The target was a PepSY domain-containing protein from Archaeoglobaceae.

Target sequence: MACIQEENAKTNFSGNGTNTSDENSVQTIDELAREIKNAPEDFLYPYDGLSYDTIAVNVESGRVIVKATSEEVPGEDVYMFVYENGTLVLKSYLLEAIPPSVREQAIAIALSNRTVYENADGHITVRRVLPHTAAKFYIPKELFSVTWHGDRIVSALVDLEEGTVVKTYLSG

Starting nanobody binder, numbered sequentially along its chain: QLQLVESGGGLVQAGGSLRLSCTASGSRQLMGWFRQGPGKEREFVAYIYWIDGTTYYADSVKGRFTISRDNAKNTLYLQMNSLKSEDTAVYYCAASELPTPFDLVWGKGTRVTVSS

Predicted starting complex, target first:
């Protein structure tokens, strides 16, 4: 059945289920999960100038896990939402879908800091920190967390726009 | 507010095993274990990203220690096998609400003593 010709809401409005859903006015977790695929810009935060080509959504136990990739860059963005009061609230994320040039720039800026330079060793992760999270550091803009996982953990929180290291962490 | 409660420390003979637990109340994205041995600085042991279960280990514990989580119980575990005297330390649970090691909240620590 080619429902594409039936995209017009008029035929669907003749159905009882559509009217019932409108009367309740509260979206279910499954309806909101579908909206993520239909209107990802309302829920997800790809790196500036990119859009996702693949968005996988998994609904489980009042949670929505989203894994998204763009063919333009390596890496995967992962989001976890919790369903609360008829809405999805973003509770955690790992955002590694980053252009290679931006990743390397963030690493270079991190290494300009002496603590980082002297202790950097091991596997490197570069992750975006969204503006609402970064506001905890009084910098309400996107930042980059660059972390080396060696015998010690060393990390730098990088302001790419200013070319500065905002904060460092060194274990031990 | 994020709070951590550790348990499972104790005295164990070299070659033995011990399992540490840390129960978290509150939002967290990164959790892990650190340790501080006598006369040493606190050092990284292992951590896990809560969202996808990705783990990282210090080289000194790879193959002997396993970090894991039980999402339903909000509990982090550290299974320690083939213990050596150099594993003697106070072990600290740590967590962050961020996907970064910044603003770690620390547990009070649990002592592990490995005797020969």

Every structure and outcome here reflects a computed view of the interface, not a laboratory measurement.

## Candidate 1: Y49S

The binder's Tyr49 lay against target Leu94 and Arg127 and hydrogen-bonded to the arginine. With Y49S, predicted binding held about steady. Serine kept a hydrogen bond to Arg127, and the backbone of binder Pro99 gained one, perhaps offsetting the lost packing. The starting design remained the baseline, the design on which the next candidate was built.

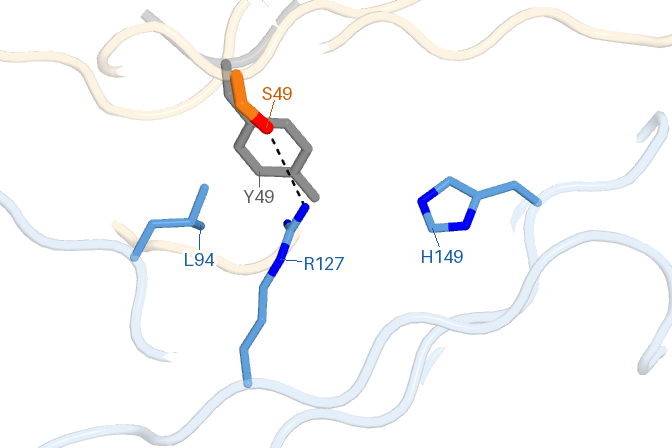
Y49S is shown with the old side chain in gray, the new one in orange, and target Leu94, Arg127 and His149 in blue. In every panel, a dashed line is a polar contact in that particular model; a bond that most other predictions lack is treated as absent in the text.

## Candidate 2: P99F

Binder Pro99 rested on target Tyr93. P99F rendered the nanobody a stronger predicted binder. The phenylalanine reached target Leu94, Arg127 and Val129 as well as Tyr93. Burying this larger nonpolar surface probably outweighed the contacts lost by binder Gln29, Thr100 and Pro101. P99F became part of the baseline.

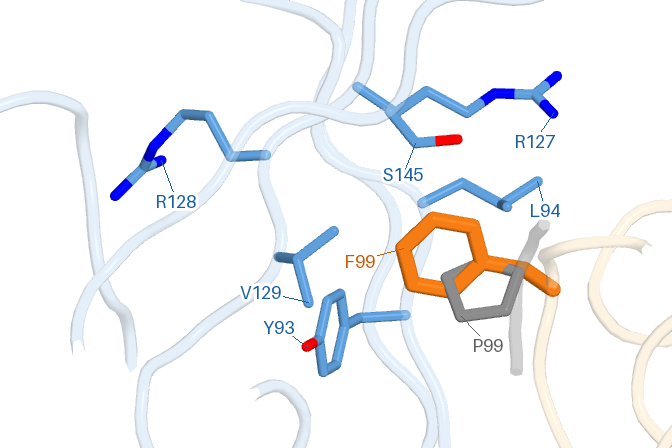
P99F is shown among target Tyr93, Leu94, Arg127 and Val129.

## Candidate 3: Q29Y/Y49Q/Y56L

Binder Gln29 touched target Ser92, Tyr49 engaged target Leu94 and Arg127, and Tyr56 lay against target His123, Thr125 and His149. With Q29Y/Y49Q/Y56L, predicted binding went down sharply. The binder could not be placed reliably, so there were no new contacts to interpret, and no single substitution could be blamed. The baseline was kept.

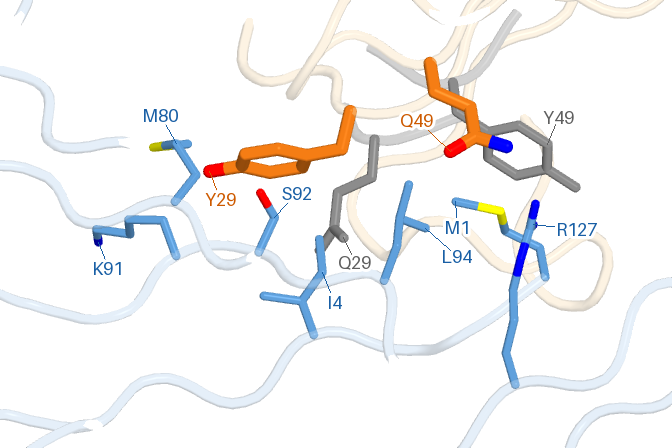
Q29Y and Y49Q appear with target residues including Ser92, Leu94 and Arg127.

## Candidate 4: Q29E

Q29E put a negative charge on the binder side chain that touched target Ser92. The result was a loss in predicted affinity. Glutamate only grazed target Leu94, and the binder shifted. Its Thr100 and Phe102 gained contacts while its Arg42, Phe44 and Tyr49 lost some, so the cost may have come from that wider rearrangement. The baseline stood.

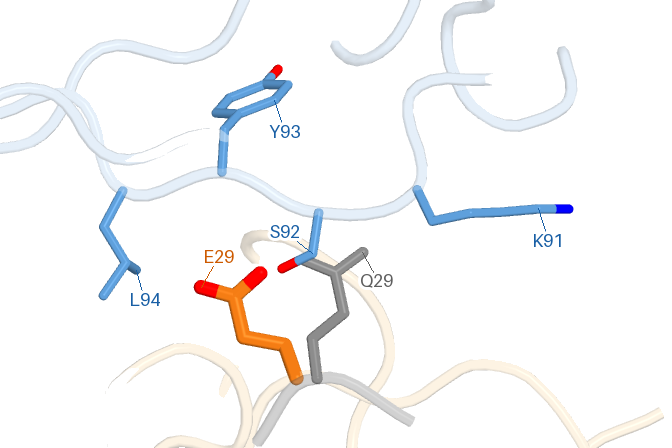
Q29E is drawn beside target Lys91, Ser92, Tyr93 and Leu94.

## Candidate 5: I51A

Binder Ile51 covered a patch of target strands comprising Val78, Tyr79, Met80, Ser92, Tyr93 and Leu94. Modelled in the complex, the I51A variant seemed a weaker binder. Alanine reached only Ser92 and Tyr93, with a backbone hydrogen bond to the serine, and the binder moved. New hydrogen bonds here and from binder Gln29 apparently could not replace the branched side chain's packing. Ile51 was retained.

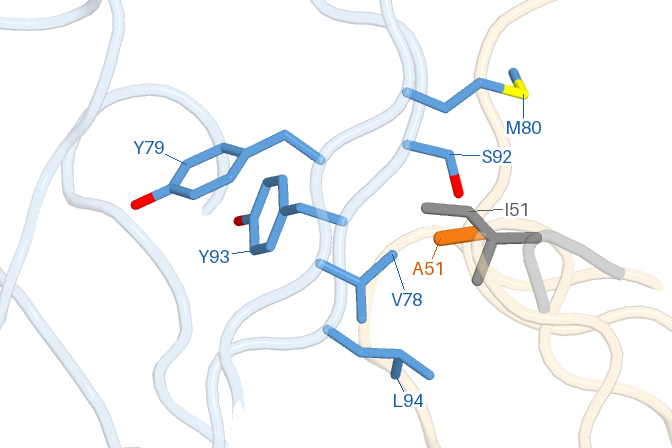
I51A is shown against target Val78, Tyr79, Met80, Ser92, Tyr93 and Leu94.

## Candidate 6: Y56R

The ring of binder Tyr56 contacted target His123, Thr125 and His149. With Y56R, predicted binding deteriorated greatly. Arginine stayed against His149 and hydrogen-bonded to the target backbone at His149 and Gly150, but left His123 and Thr125. Binder Phe34, Ile51 and Leu98 also lost contacts. Together these losses probably outweighed a new salt bridge from binder Glu97 to target Lys136. The substitution was dropped.

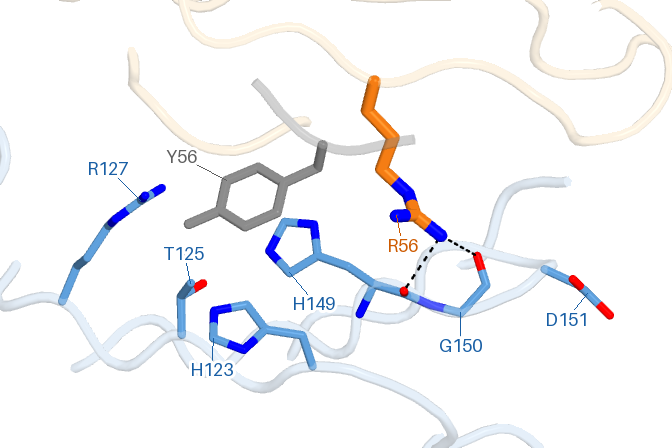
Y56R appears with target His123, Thr125, His149 and Gly150.

## Candidate 7: Y47I/F99L/D103K

In the baseline binder, Tyr47 leaned on target Ile153, Phe99 covered target Tyr93, Leu94, Arg127 and Val129, and Asp103 brushed target Phe137. Y47I/F99L/D103K left the binder far less potent in the prediction. No dependable binding arrangement emerged. Removing the rings or reversing the charge could have been responsible, but the effects were inseparable. None of the substitutions was kept.

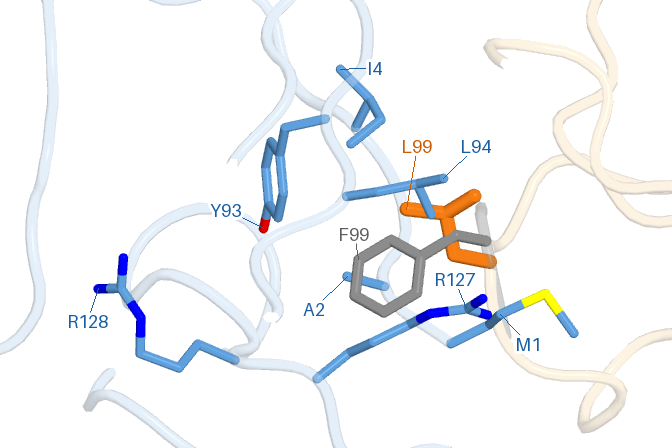
F99L is shown with target residues including Tyr93, Leu94 and Arg127.

## Candidate 8: F99Y

F99Y added a hydroxyl to the binder ring lying on target Tyr93, Leu94, Arg127 and Val129. Predicted binding fell steeply. Tyrosine kept those neighbours and added a hydrogen bond to the backbone of target Arg128, while binder Arg42 lost its backbone bond to target Gly172. These contacts hardly explained so large a drop, though stripping water from the hydroxyl may have been costly. Phe99 stayed.

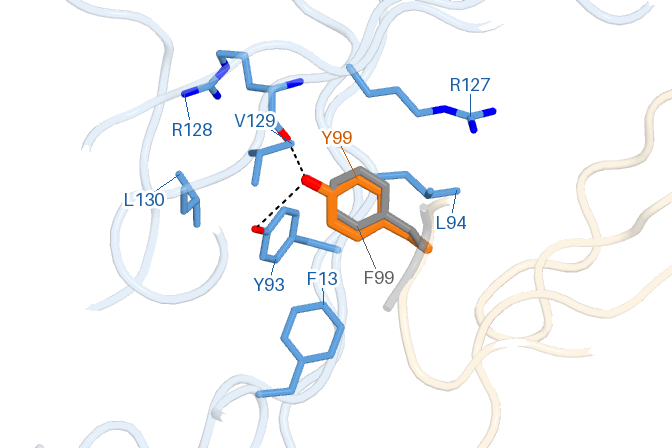
F99Y is drawn among target Tyr93, Leu94, Arg127, Arg128 and Val129.

## Candidate 9: Q29E/D52T/P101F

On the binder, Gln29 touched target Ser92, Asp52 skimmed target Val78 and Leu94, and Pro101 sat on target Ser155 and Tyr169. Q29E/D52T/P101F brought a gain in computed affinity.

Glu29 added a hydrogen bond to Ser92, Thr52 settled against Val78, and Phe101 spanned target Thr147, Ile153 and Tyr169, although binder Ile51 lost touch with target Tyr93. Since Q29E alone had been unfavorable, better packing at position 52 or 101 was a plausible cause, but neither substitution was tested alone. All three entered the baseline alongside P99F.

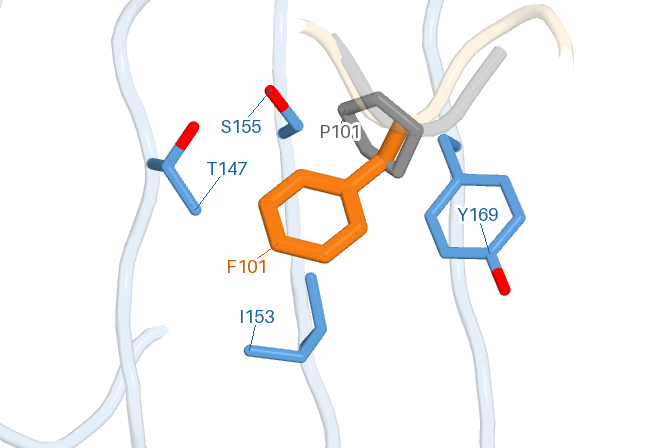
P101F is shown with target Thr147, Ile153, Ser155 and Tyr169.

## Candidate 10: E29Y/Y47S/F102Y

Binder Glu29 and Tyr47 hydrogen-bonded to target Ser92 and His149, respectively. Binder Phe102 nestled among target Phe137, Ser155 to Leu157, and Lys167 to Tyr169. The modelled E29Y/Y47S/F102Y variant looked a much weaker binder.

Its Tyr29 lay on target Met80, Lys91 and Ser92, while its Ser47 made no lasting contact. Its Tyr102 kept the old packing and hydrogen-bonded to target Ser155 and the backbone of Ala156 and Leu157. Lost bonds at positions 29 and 47, or a buried hydroxyl at 102, might each have contributed. The baseline was unchanged.

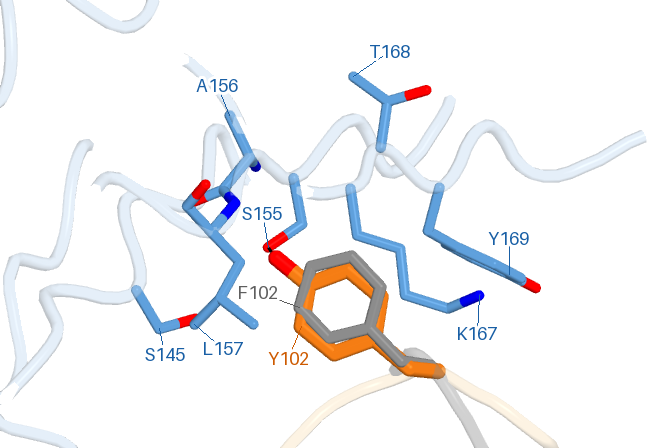
F102Y appears with target Ser155, Ala156, Leu157 and Tyr169.

## Candidate 11: Y49N

Binder Tyr49 still rested against target Leu94 and Arg127, hydrogen-bonding to the latter. With Y49N, predicted binding worsened relative to the baseline. Asparagine scarcely reached Leu94 and, unlike the earlier serine, made no bond to Arg127. It seemingly gave up both kinds of interaction with nothing in return, and was not adopted.

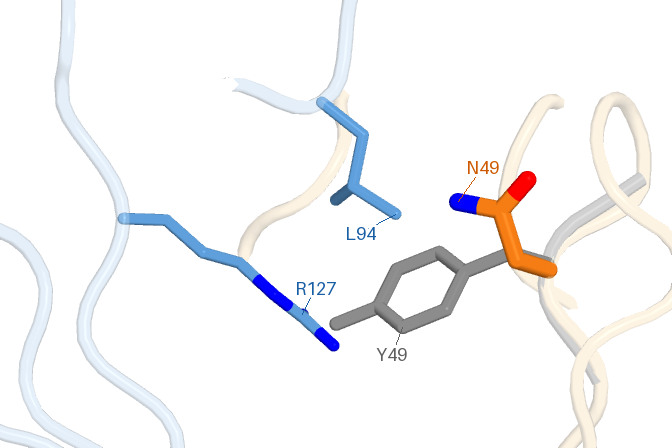
Y49N is drawn beside target Leu94 and Arg127.

## Candidate 12: Y49L

Y49L replaced the same binder tyrosine, with its contacts to target Leu94 and Arg127, by an aliphatic side chain. This made the binder more potent in the prediction. Leucine packed against Leu94 alone, so the bond to Arg127 was evidently dispensable. A snugger nonpolar fit may explain the gain, although the contacts alone did not establish that. Y49L joined the baseline.

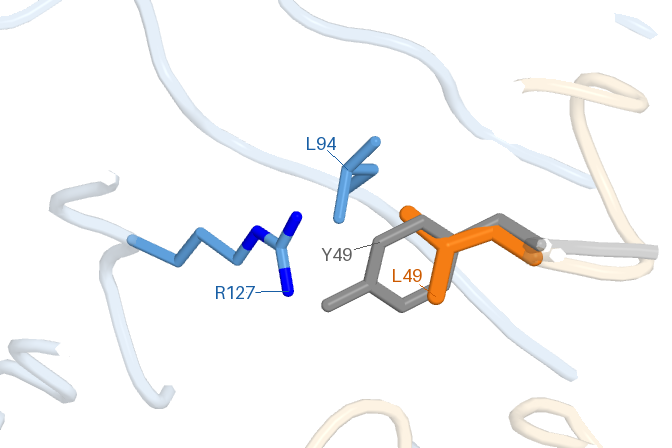
Y49L is drawn beside target Leu94 and Arg127.

## Candidate 13: L98I

Binder Leu98 touched Thr133 and Phe137 in a helical part of the target. With L98I, predicted binding essentially stayed put. Isoleucine met the same residues, suggesting that this surface accepted either branching pattern in a nonpolar side chain of that size. The baseline kept Leu98.

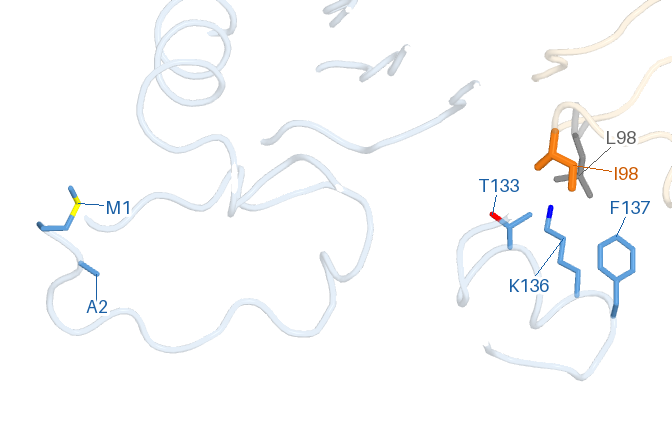
L98I is shown with target Thr133, Lys136 and Phe137.

## Candidate 14: Y56R

In this baseline, binder Tyr56 hydrogen-bonded to target Arg127 besides touching His123, Thr125 and His149. Y56R gave a loss in predicted affinity. Arginine contacted both histidines and hydrogen-bonded to His123, but its positive charge sat near target Arg127. Repulsion may have contributed, along with lost packing between binder Phe44 and target Arg152. Tyr56 was retained.

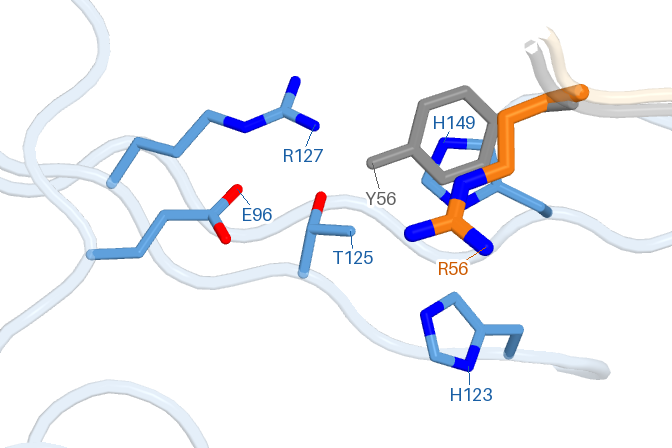
Y56R appears with target His123, Thr125, Arg127 and His149.

## Candidate 15: F102V

Binder Phe102 lay between the target's helical Phe137 and its strand segments Ser155 to Leu157 and Lys167 to Tyr169. As modelled, the F102V variant appeared to bind more weakly. Valine reached only Phe137, Leu157 and Lys167. It was probably too small for the site, and extra contacts from binder Phe99 and Phe101 did not make up the difference. Phe102 stayed.

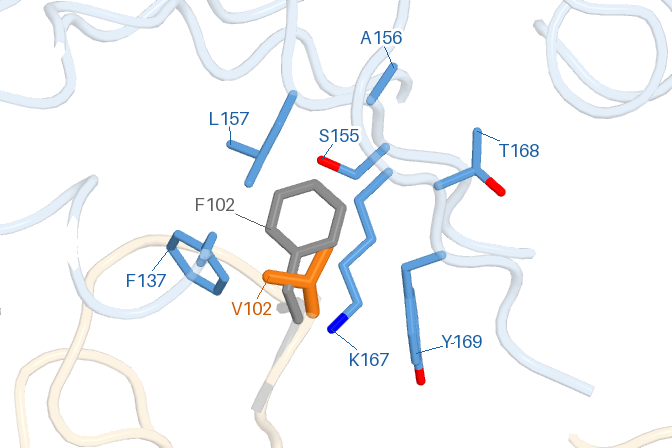
F102V is shown among target Phe137, Ser155, Leu157, Lys167 and Tyr169.

## Candidate 16: Y47R

Binder Tyr47 both lay against and hydrogen-bonded to target His149. With Y47R, predicted binding deteriorated severely. The modelled complex was too uncertain to assign contacts. A flexible, charged side chain may have been a poor replacement for the ring beside His149, but this remained conjecture. The substitution was discarded.

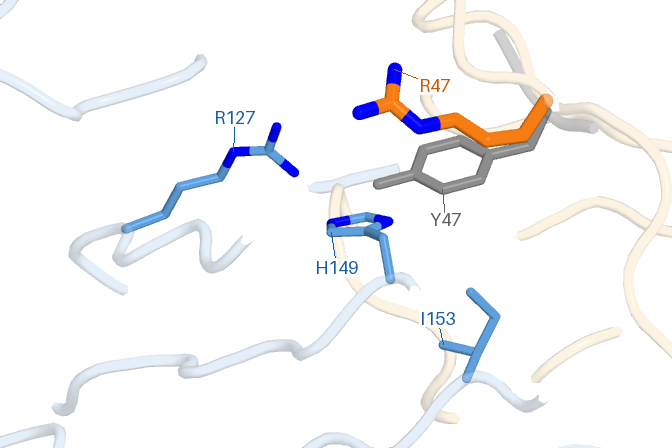
Y47R is drawn with target Arg127, His149 and Ile153.

## Candidate 17: Y56P/E97T/L98F

On the binder, Tyr56 engaged target His123, Thr125, Arg127 and His149, Glu97 had no consistent partner, and Leu98 touched target Thr133 and Phe137. Y56P/E97T/L98F left the binder neither clearly more nor less potent in the prediction.

Pro56 kept only His149, Thr97 grazed target Lys136, and Phe98 met target Tyr93 and Thr133. Binder Ile51 also gained contact with target Leu94. Gains and losses may have cancelled, so no individual substitution could be called neutral. The baseline stood.

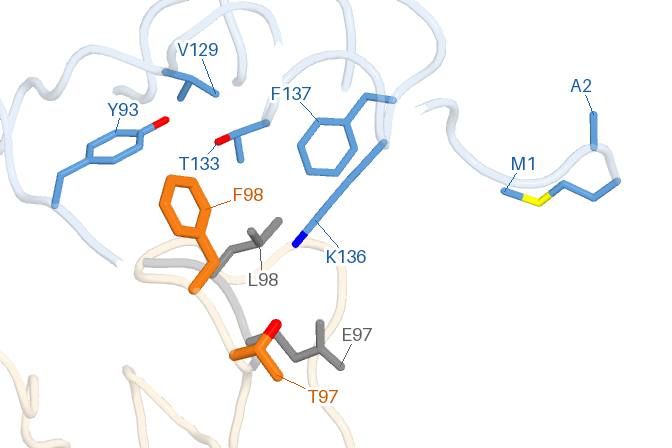
L98F and E97T appear with target Tyr93, Thr133, Lys136 and Phe137.

## Candidate 18: F101Y

F101Y added a hydroxyl to the binder ring covering target Thr147, Ile153 and Tyr169. Predicted binding dropped sharply. Tyrosine preserved that packing and gained a hydrogen bond to target His149, so the contacts did not explain the result. As at position 99, burying a polar group may have cost more than its bond returned. Phe101 was kept.

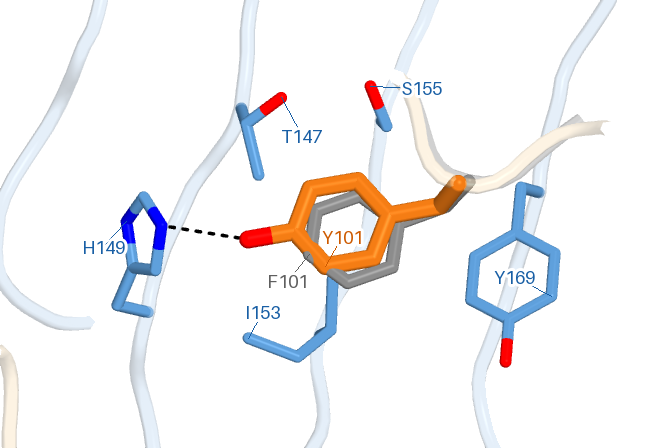
F101Y is shown with target Thr147, His149, Ile153 and Tyr169.

## The resulting design

The best design overall was candidate 12, carrying Q29E/Y49L/D52T/P99F/P101F. It was predicted to bind far better than the starting nanobody, and its interface was modelled with confidence.

Final sequence: QLQLVESGGGLVQAGGSLRLSCTASGSRELMGWFRQGPGKEREFVAYILWITGTTYYADSVKGRFTISRDNAKNTLYLQMNSLKSEDTAVYYCAASELFTFFDLVWGKGTRVTVSS

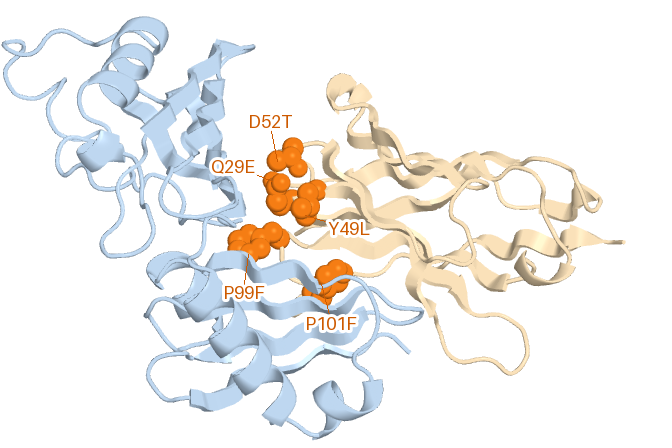
The whole final complex is shown with the target in pale blue, the binder in pale orange, and side chains that differ from the start as orange spheres.

## What the predictions favored

The predictions favored nonpolar packing across the target's strands, led by three binder phenylalanines. Phe99 covered target Tyr93, Leu94, Arg127 and Val129, Phe101 spanned target Thr147, Ile153 and Tyr169, and Phe102 filled the site around target Phe137, Leu157 and Tyr169. Branched aliphatic residues suited binder position 49, where leucine met target Leu94, and position 51, where isoleucine covered target Val78 to Met80.

Tyrosine was worth keeping at binder positions 47 and 56, beside target His149, although proline at 56 was tolerated in one combination. Position 98 accepted leucine or isoleucine. Binder Glu29 and Thr52 were supported only together with Phe101.

The predictions argued against shrinking binder Ile51 or Phe102, against asparagine at 49, and against arginine at 47 or 56. They strongly disfavored tyrosine at 99 or 101, despite the hydrogen bond each added. At those positions, the modelled target preferred a plain hydrophobic ring.